Substitutions in an antibody Fv modelled against a DUF4406 protein

The target is a bacterial DUF4406 domain-containing protein: MKVYIAGKITGNPDYKRQFLDAERYLKSQGHITMNPAVLPAGFEHHEYMTICFAMINVCDAVYFLHNWTVSIGARMEFDHAKSIEKILIFQVVERLESPLPSHMYDNPVFLEVGMNAES

The starting Fv, numbered sequentially along its heavy (H:) and light (L:) chains: VH: QVQLQQSGAEVKKPGESLKISCEASGYSSTSFLIGWVRQMPGKGLEWMGIISVGDSVTRYSPPFQGQVTITADRSITTAYLEWSSLKASDTAMYYCARVLLVGGRALFIPWGQGTLVTVSS VL: DIQMTQSPDSLAVSLGERATINCESSQTFSNSDITIDFLAWYQQKPGQPPKLLISWVSIRISGVPDRFSGSGSGTSFTLTISSLQAEDVAVYYCQQGNRNSVTFGQGTRLEIK

This is the structural model for those sequences.
């Protein structure tokens, strides 16, 4: 599948590593990745959202990093992806105390939900 | 596929102790969350608490704090619910469920088959 | 502290008709995030454990039939079964929660009329 990676960038000093770990994992599973963390700095938030929505539109699925709900951009991407019926894949946290590792190990835990799995 | 197997039904008298179990299988991770849910006869679902099996960190619903003890044995991927002194009002079905935190919100999937506990004099 | 109230407590619906179950929370869960609502729906058939149907208000879990849909925002949410089937006879529960607190609605019993 073509998979867009969504998560917290603004205010997250570790975002490049987190997105890269997700990208490496998804590629290891045979997916094509769309990683917005490589976009250049210096644009306005609404300009990033325009670009990132276009990236989501051409993907089959969106892969949400564990911290996505604290990111305004990732929440907007969630609403968008849901409204256009993309496959939603969520990193799962299985610990009560934070911060927890959310990056990909050899066998990461995630929840996949499809609005329509026609196959 | 993750599966949860609970210990068998129990018939007890008031004042007796009890420890019921929830064993997880099909996990590839060394850490997971188990929640306990009570359902009194003819009543709804009540969250009792949650445990991280990997490090035994626990959270209790306030009505159950000090009323039950939730523990775990990570070596056999098992969570426990324990009473030191049962009451007749503890008569209920007890479910365990795997808890997934997705965007910081709790989802319960899958559920164990339930353990019926009957406490009568 | 969040209370979840379902309505009605029970309903009877004819096969093939629409069933509607409401869930009201006493306050918005997680409070500051108005743009992302969370609610889950569970189905409990007689003699069975609950089964997750819908998460994040409207997202069906894999294998859940299209006739189940969820909607709502803020403090008011709805589960709809567009064309009732015999196997849909169950008690339905709404749920909110995070790592610290989980609350279920009191349940809505759905029967065939």

All structures and outcomes here are computed predictions, and none has been confirmed by experiment.

The first design makes L:p.Ile59Val in CDR-L2, and the modelled interface improves. L:Ile59 rests against the target's Phe78, Lys82, Leu88 and Val113. Valine, one carbon smaller, keeps the hydrophobic partners and trades Lys82 for Met115, suggesting an easier fit on this largely nonpolar patch. This design becomes the template, the running best on which further substitutions are made.

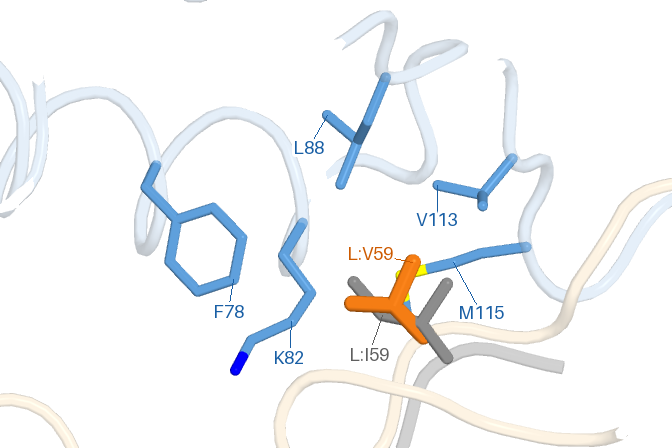
L:p.Ile59Val, with the old side chain gray, the new one orange, and target Phe78, Lys82, Leu88, Val113 and Met115 blue. Each close-up shows one of several predicted models, with close polar atoms joined by dashes; the text counts only contacts that most of the models share.

Combining H:p.Gly103Val in CDR-H3 with L:p.Ser62Tyr in CDR-L2 is predicted to diminish binding sharply. The backbone of H:Gly103 hydrogen-bonds to target Thr69, whereas valine presses against Trp68 and Thr69 without that bond. H:Leu101 also loses its packing on target Val93, so a branched side chain may displace the loop. L:Tyr62, like the serine, only grazes the target. Neither substitution is tested alone, and both are dropped.

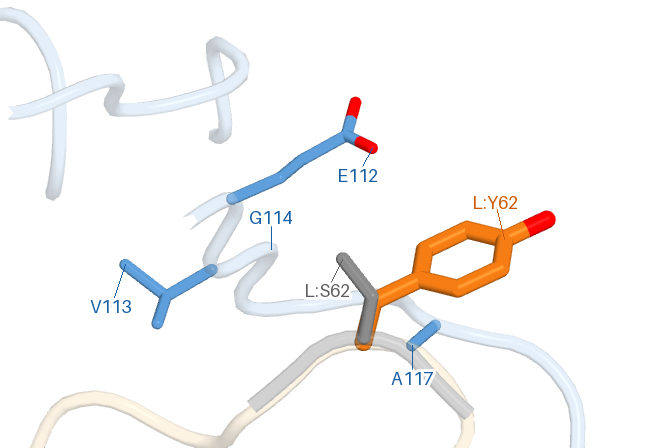
L:p.Ser62Tyr beside target Glu112, Val113, Gly114 and Ala117.

With L:p.Arg99Ser in CDR-L3, the design comes out behind in the prediction. The long arginine lies against target Leu96 and hydrogen-bonds to the backbone of Arg95, Leu96 and Glu97. Serine seems too short to do the same and merely brushes Leu96. A new bond from H:Arg59 to that leucine's backbone does not make up the loss, so L:Arg99 stays.

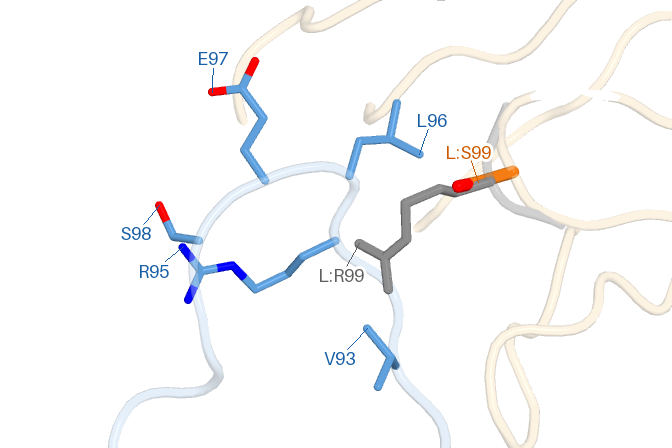
L:p.Arg99Ser with target Arg95, Leu96 and Glu97.

A design carrying L:p.Val57Ala and L:p.Val59Ile in CDR-L2, plus L:p.Asn100Lys in CDR-L3, is predicted to bind more weakly. Positions L:57 and L:100 have no consistent contact before or after. Isoleucine at L:59 regains target Lys82 and loses Leu88 and Met115. Undoing the earlier gain is a plausible cause, though the other substitutions could act indirectly. The template is unchanged.

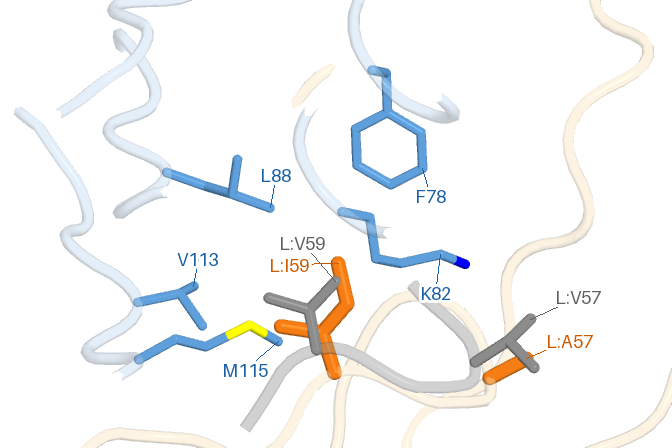
L:p.Val59Ile and L:p.Val57Ala with target Phe78, Lys82, Leu88, Val113 and Met115.

H:p.Ser52Glu in CDR-H2 leaves the prediction about level. Serine scarcely reaches target Leu96, while glutamate packs against Arg95 and Leu96, forms a salt bridge with the former and hydrogen-bonds to the backbone of the latter. The cost of stripping water from a charged group may offset these gains, and L:Val59 also loses target Met115. The template keeps serine.

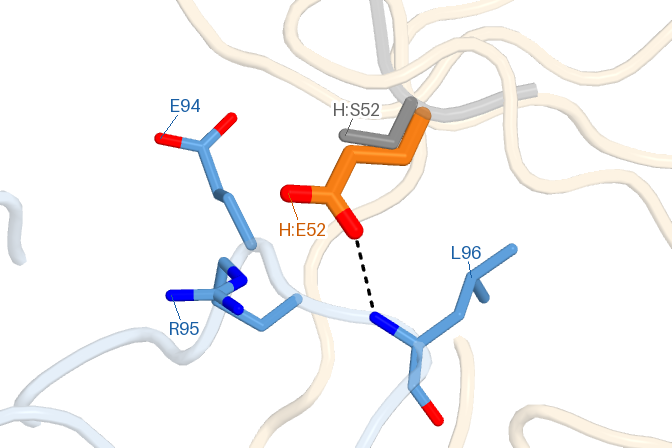
H:p.Ser52Glu near target Glu94, Arg95 and Leu96.

When H:p.Leu33Ile, H:p.Arg59Asn and H:p.Arg98Ser are made together, one in each heavy-chain CDR, the modelled interface deteriorates severely. In the template, H:Leu33 lies along target Glu94, Arg95 and Leu96, H:Arg59 skims Leu96, and H:Arg98 forms a salt bridge with Glu94. The variant cannot be placed reliably on the target, so its contacts are unknown. Losing the charge pair while reshaping nearby packing is a possible explanation. All three are discarded.

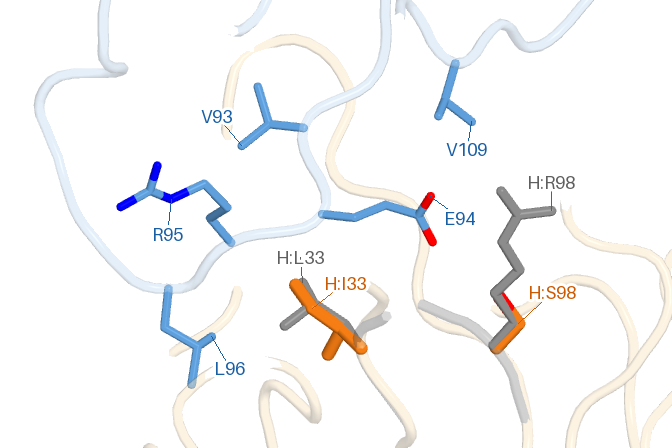
H:p.Leu33Ile and H:p.Arg98Ser, overlaid on the template's pose, with target Val93, Glu94, Arg95 and Leu96.

Pairing H:p.Ile109Phe in CDR-H3 with L:p.Thr35Leu in CDR-L1 is predicted to boost binding. L:Thr35 only grazes target Arg75, but leucine settles against Val70, Ser71 and Ile72, where a loop meets a helix, and its backbone hydrogen-bonds to that of Thr69. Position H:109 goes from a faint touch on target Leu111 to no stable contact. The contacts point to the leucine, although its effect is not isolated. Both substitutions enter the template.

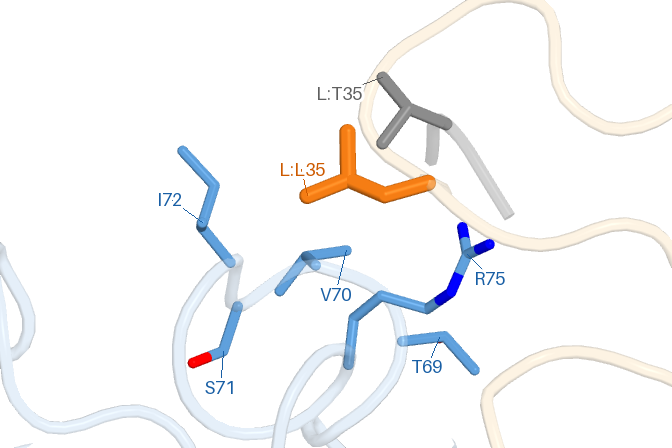
L:p.Thr35Leu with target Thr69, Val70, Ser71, Ile72 and Arg75.

The next design combines H:p.Leu33Phe in CDR-H1 with H:p.Arg98Ile and H:p.Gly104Arg in CDR-H3, and it comes out far behind in the prediction. Phenylalanine keeps the leucine's partners and adds target Val93, while H:Arg104 reaches target Val70. However, H:Ile98 cannot form the salt bridge with target Glu94, and H:Ser31 loses its bond to that residue's backbone. Added packing may be a poor exchange for these polar links. The template stands.

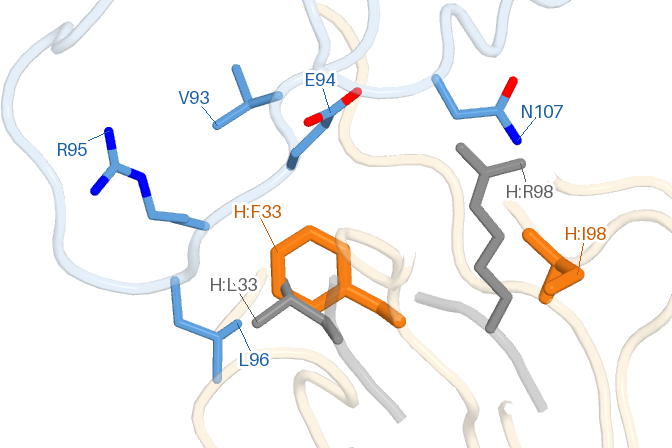
H:p.Leu33Phe and H:p.Arg98Ile with target Val93, Glu94, Arg95 and Leu96.

With H:p.Gly103Asp in CDR-H3 and both L:p.Leu35Gln and L:p.Ile36Leu in CDR-L1, the Fv is predicted to bind much more weakly. Glutamine gives up the packing on target Val70, Ser71 and Ile72 along with the backbone bond to Thr69. H:Asp103 still hydrogen-bonds to target Thr69, and L:Leu36 keeps the isoleucine's partners. The loss at L:35 is the most visible suspect, though replacing glycine with a charged residue may also cost something. None is kept.

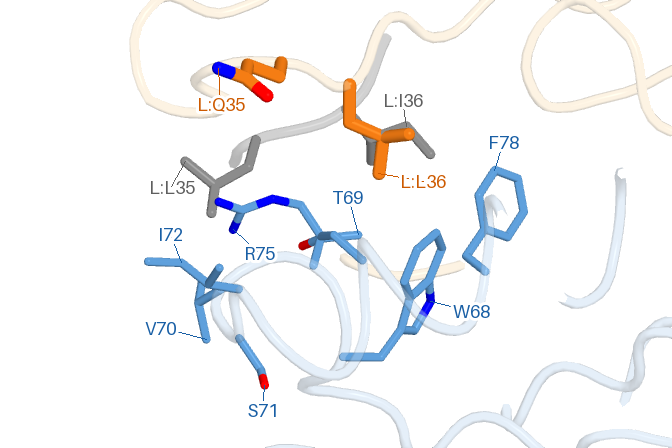
L:p.Ile36Leu and L:p.Leu35Gln with target Trp68 through Ile72, Arg75 and Phe78.

After L:p.Ile36Val and L:p.Phe38Tyr, both in CDR-L1, the modelled interface deteriorates. The shorter valine still meets target Trp68, Thr69 and Arg75 but no longer reaches Phe78. Neither aromatic residue at L:38 makes a lasting contact. The cost could come from lost packing or from an indirect effect of the tyrosine, and this pair cannot separate them. Both are set aside.

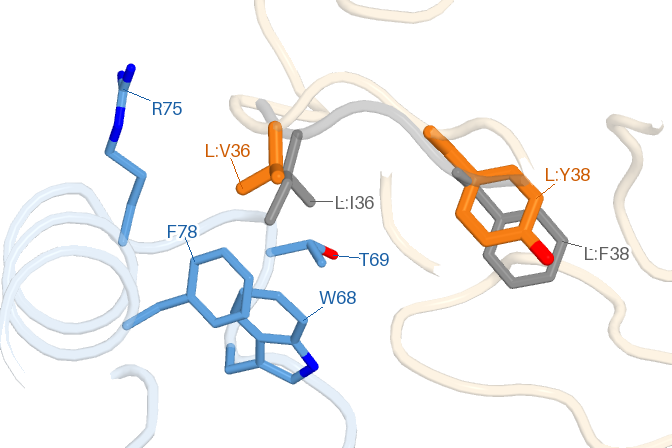
L:p.Ile36Val and L:p.Phe38Tyr with target Trp68, Thr69, Arg75 and Phe78.

Together, H:p.Thr58Arg in CDR-H2, H:p.Val102Trp in CDR-H3 and L:p.Arg99Met in CDR-L3 are predicted to diminish binding greatly. In the template, H:Thr58 lightly touches target Leu96, H:Val102 sits against Phe90, and L:Arg99 bonds to the backbone of Leu96 and Glu97. No trustworthy arrangement emerges for the variant, so any explanation is tentative: tryptophan may be too bulky, and methionine lacks arginine's side-chain hydrogen-bond donors. The template is retained.

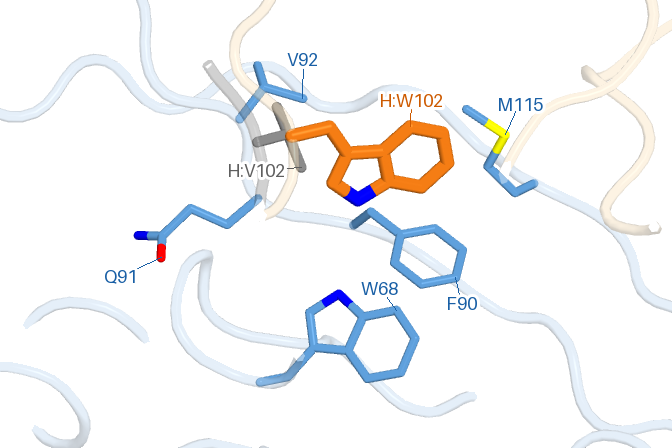
H:p.Val102Trp with target Trp68, Phe90, Gln91, Val92 and Met115.

A design with H:p.Tyr27Arg in CDR-H1, H:p.Ile50Asp in CDR-H2 and the framework substitution L:p.Ser55Val falls behind in the prediction. H:Arg27 gains a salt bridge with target Glu94, which tyrosine only skimmed, and packs against Val109, while L:Val55 just reaches target Val113. Against that, H:Asp50 largely loses the isoleucine's contact with target Leu96, and H:Ser31 loses its bond to the Glu94 backbone. A carboxylate is probably a poor neighbour for leucine. None carries forward.

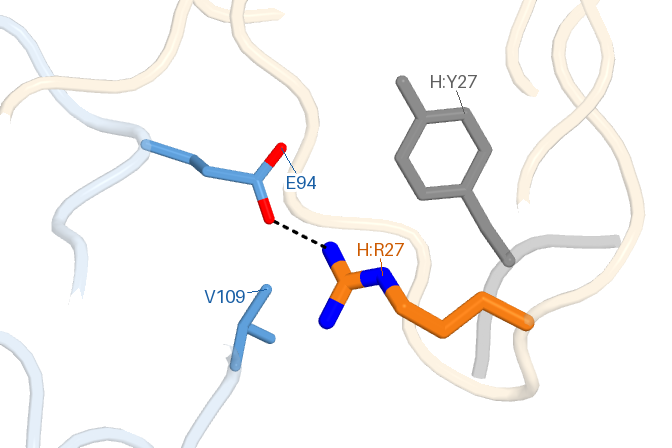
H:p.Tyr27Arg with target Glu94 and Val109.

L:p.Ser58Asp in CDR-L2 makes little difference to predicted binding. Serine's hydrogen bond to target Lys82 becomes a salt bridge, while L:Ile36 loses contact with target Arg75. Exchanging one polar link for another apparently gains little here, and serine remains.

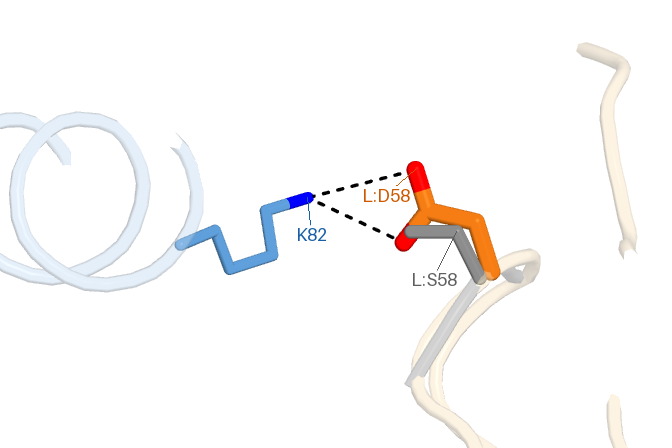
L:p.Ser58Asp beside target Lys82.

With H:p.Ser31Arg in CDR-H1 and L:p.Ser62Ile in CDR-L2, the modelled interface holds about steady. Arginine gives up the serine's bond to the backbone of target Glu94 and brings a positive charge near Arg95, while L:62 stays at the fringe. These contacts look unfavorable and do not explain the even result. Neither substitution is adopted.

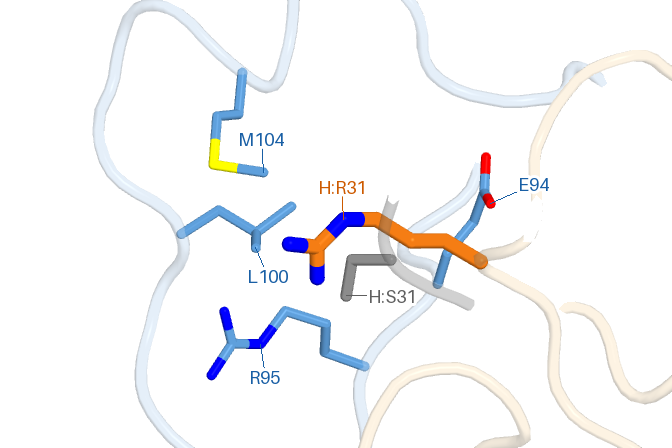
H:p.Ser31Arg with target Glu94, Arg95, Leu100 and Met104.

The design bearing H:p.Asp55Leu in CDR-H2 is predicted to bind far more weakly. The template's aspartate sits near the like-charged target Glu97, and leucine instead packs against Arg95 and Glu97, so the local contacts do not explain the drop. The aspartate did pair with Arg95 in the starting design, and this charged surface may suit a polar neighbour. Elsewhere, H:Ser31 loses its bond to target Glu94 and L:Leu35 loses target Ser71. Aspartate stays.

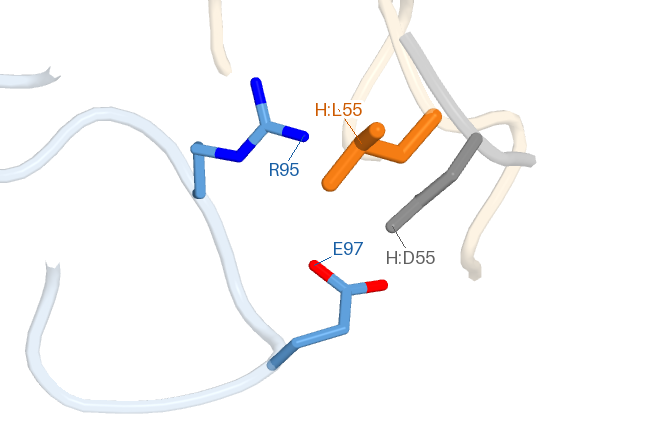
H:p.Asp55Leu with target Arg95 and Glu97.

L:p.Ile34Phe in CDR-L1 puts the design far behind in the prediction. Isoleucine packs against target Thr69, which phenylalanine hardly reaches. New contacts from H:Tyr27 to target Glu94 and from L:Trp56 to target Phe78 do not compensate. The rigid ring may fit this loop poorly, though the small contact change does not fully account for so large a loss. The template keeps isoleucine.

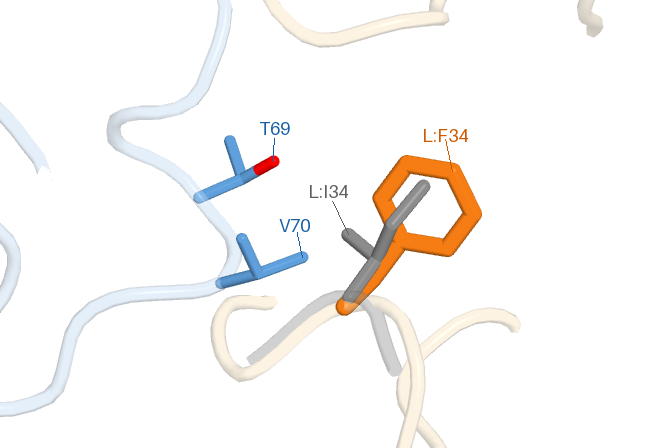
L:p.Ile34Phe beside target Thr69 and Val70.

Combining H:p.Phe32Ile in CDR-H1, H:p.Ser52Glu in CDR-H2 and L:p.Ile36Val in CDR-L1 gives a design predicted to bind more tightly. Where serine only packed against target Leu96, glutamate again adds a salt bridge with Arg95 and a bond to the Leu96 backbone. Position H:32 remains marginal to target Glu94, and L:Val36 again loses target Phe78. The glutamate was neutral alone and the valine belonged to a losing pair, so the gain may depend on context or on H:Ile32 acting indirectly. All three join the template.

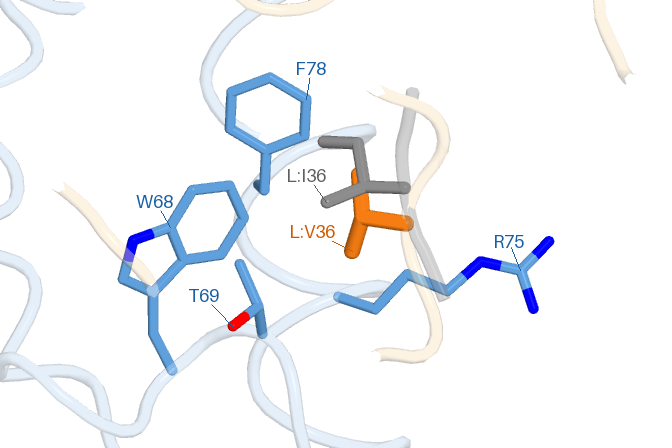
L:p.Ile36Val with target Trp68, Thr69, Arg75 and Phe78.

This design is the best overall and comes out far ahead of the start in the prediction, with a confidently modelled interface. It carries H:p.Phe32Ile, H:p.Ser52Glu, H:p.Ile109Phe, L:p.Thr35Leu, L:p.Ile36Val and L:p.Ile59Val.

Its sequence: VH: QVQLQQSGAEVKKPGESLKISCEASGYSSTSILIGWVRQMPGKGLEWMGIIEVGDSVTRYSPPFQGQVTITADRSITTAYLEWSSLKASDTAMYYCARVLLVGGRALFFPWGQGTLVTVSS VL: DIQMTQSPDSLAVSLGERATINCESSQTFSNSDILVDFLAWYQQKPGQPPKLLISWVSVRISGVPDRFSGSGSGTSFTLTISSLQAEDVAVYYCQQGNRNSVTFGQGTRLEIK

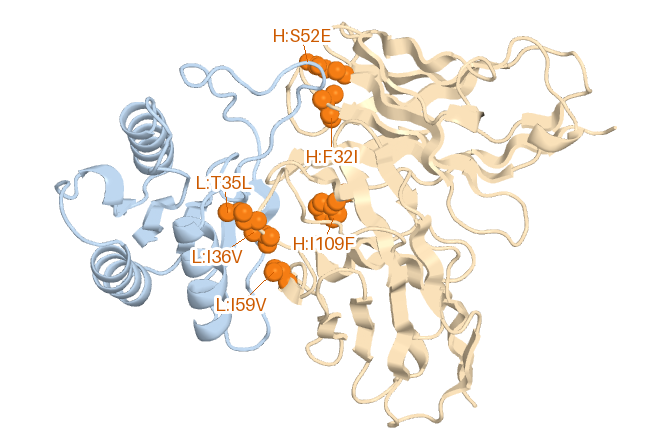
The final complex, with the target pale blue, the binder pale orange and the side chains that differ from the start as orange spheres.

Along the target loop from Val93 to Glu97, the predictions favor polar anchors surrounded by aliphatic packing. H:Arg98 pairs with target Glu94, L:Arg99 and the backbone of H:Leu101 bond to the loop's main chain, and H:Leu33, H:Ile50 and H:Val57 gather around target Leu96. Near target Arg95, aspartate is preferred to leucine at H:55, and glutamate fits at H:52, though it brings no gain alone.

Around target Trp68 to Ile72, they favor glycine at H:103 and aliphatic residues in CDR-L1: isoleucine at L:34, leucine at L:35, and valine or isoleucine at L:36. The target patch of Phe78, Leu88 and Val113 prefers valine to isoleucine at L:59.

The clearest things to avoid are a short side chain at L:99, leucine at H:55 and phenylalanine at L:34. Combined substitutions also argue, less directly, against removing H:Arg98, enlarging H:Val102 or H:Gly103, and putting polar residues at H:50 or L:35. An added salt bridge is not by itself enough to raise predicted affinity.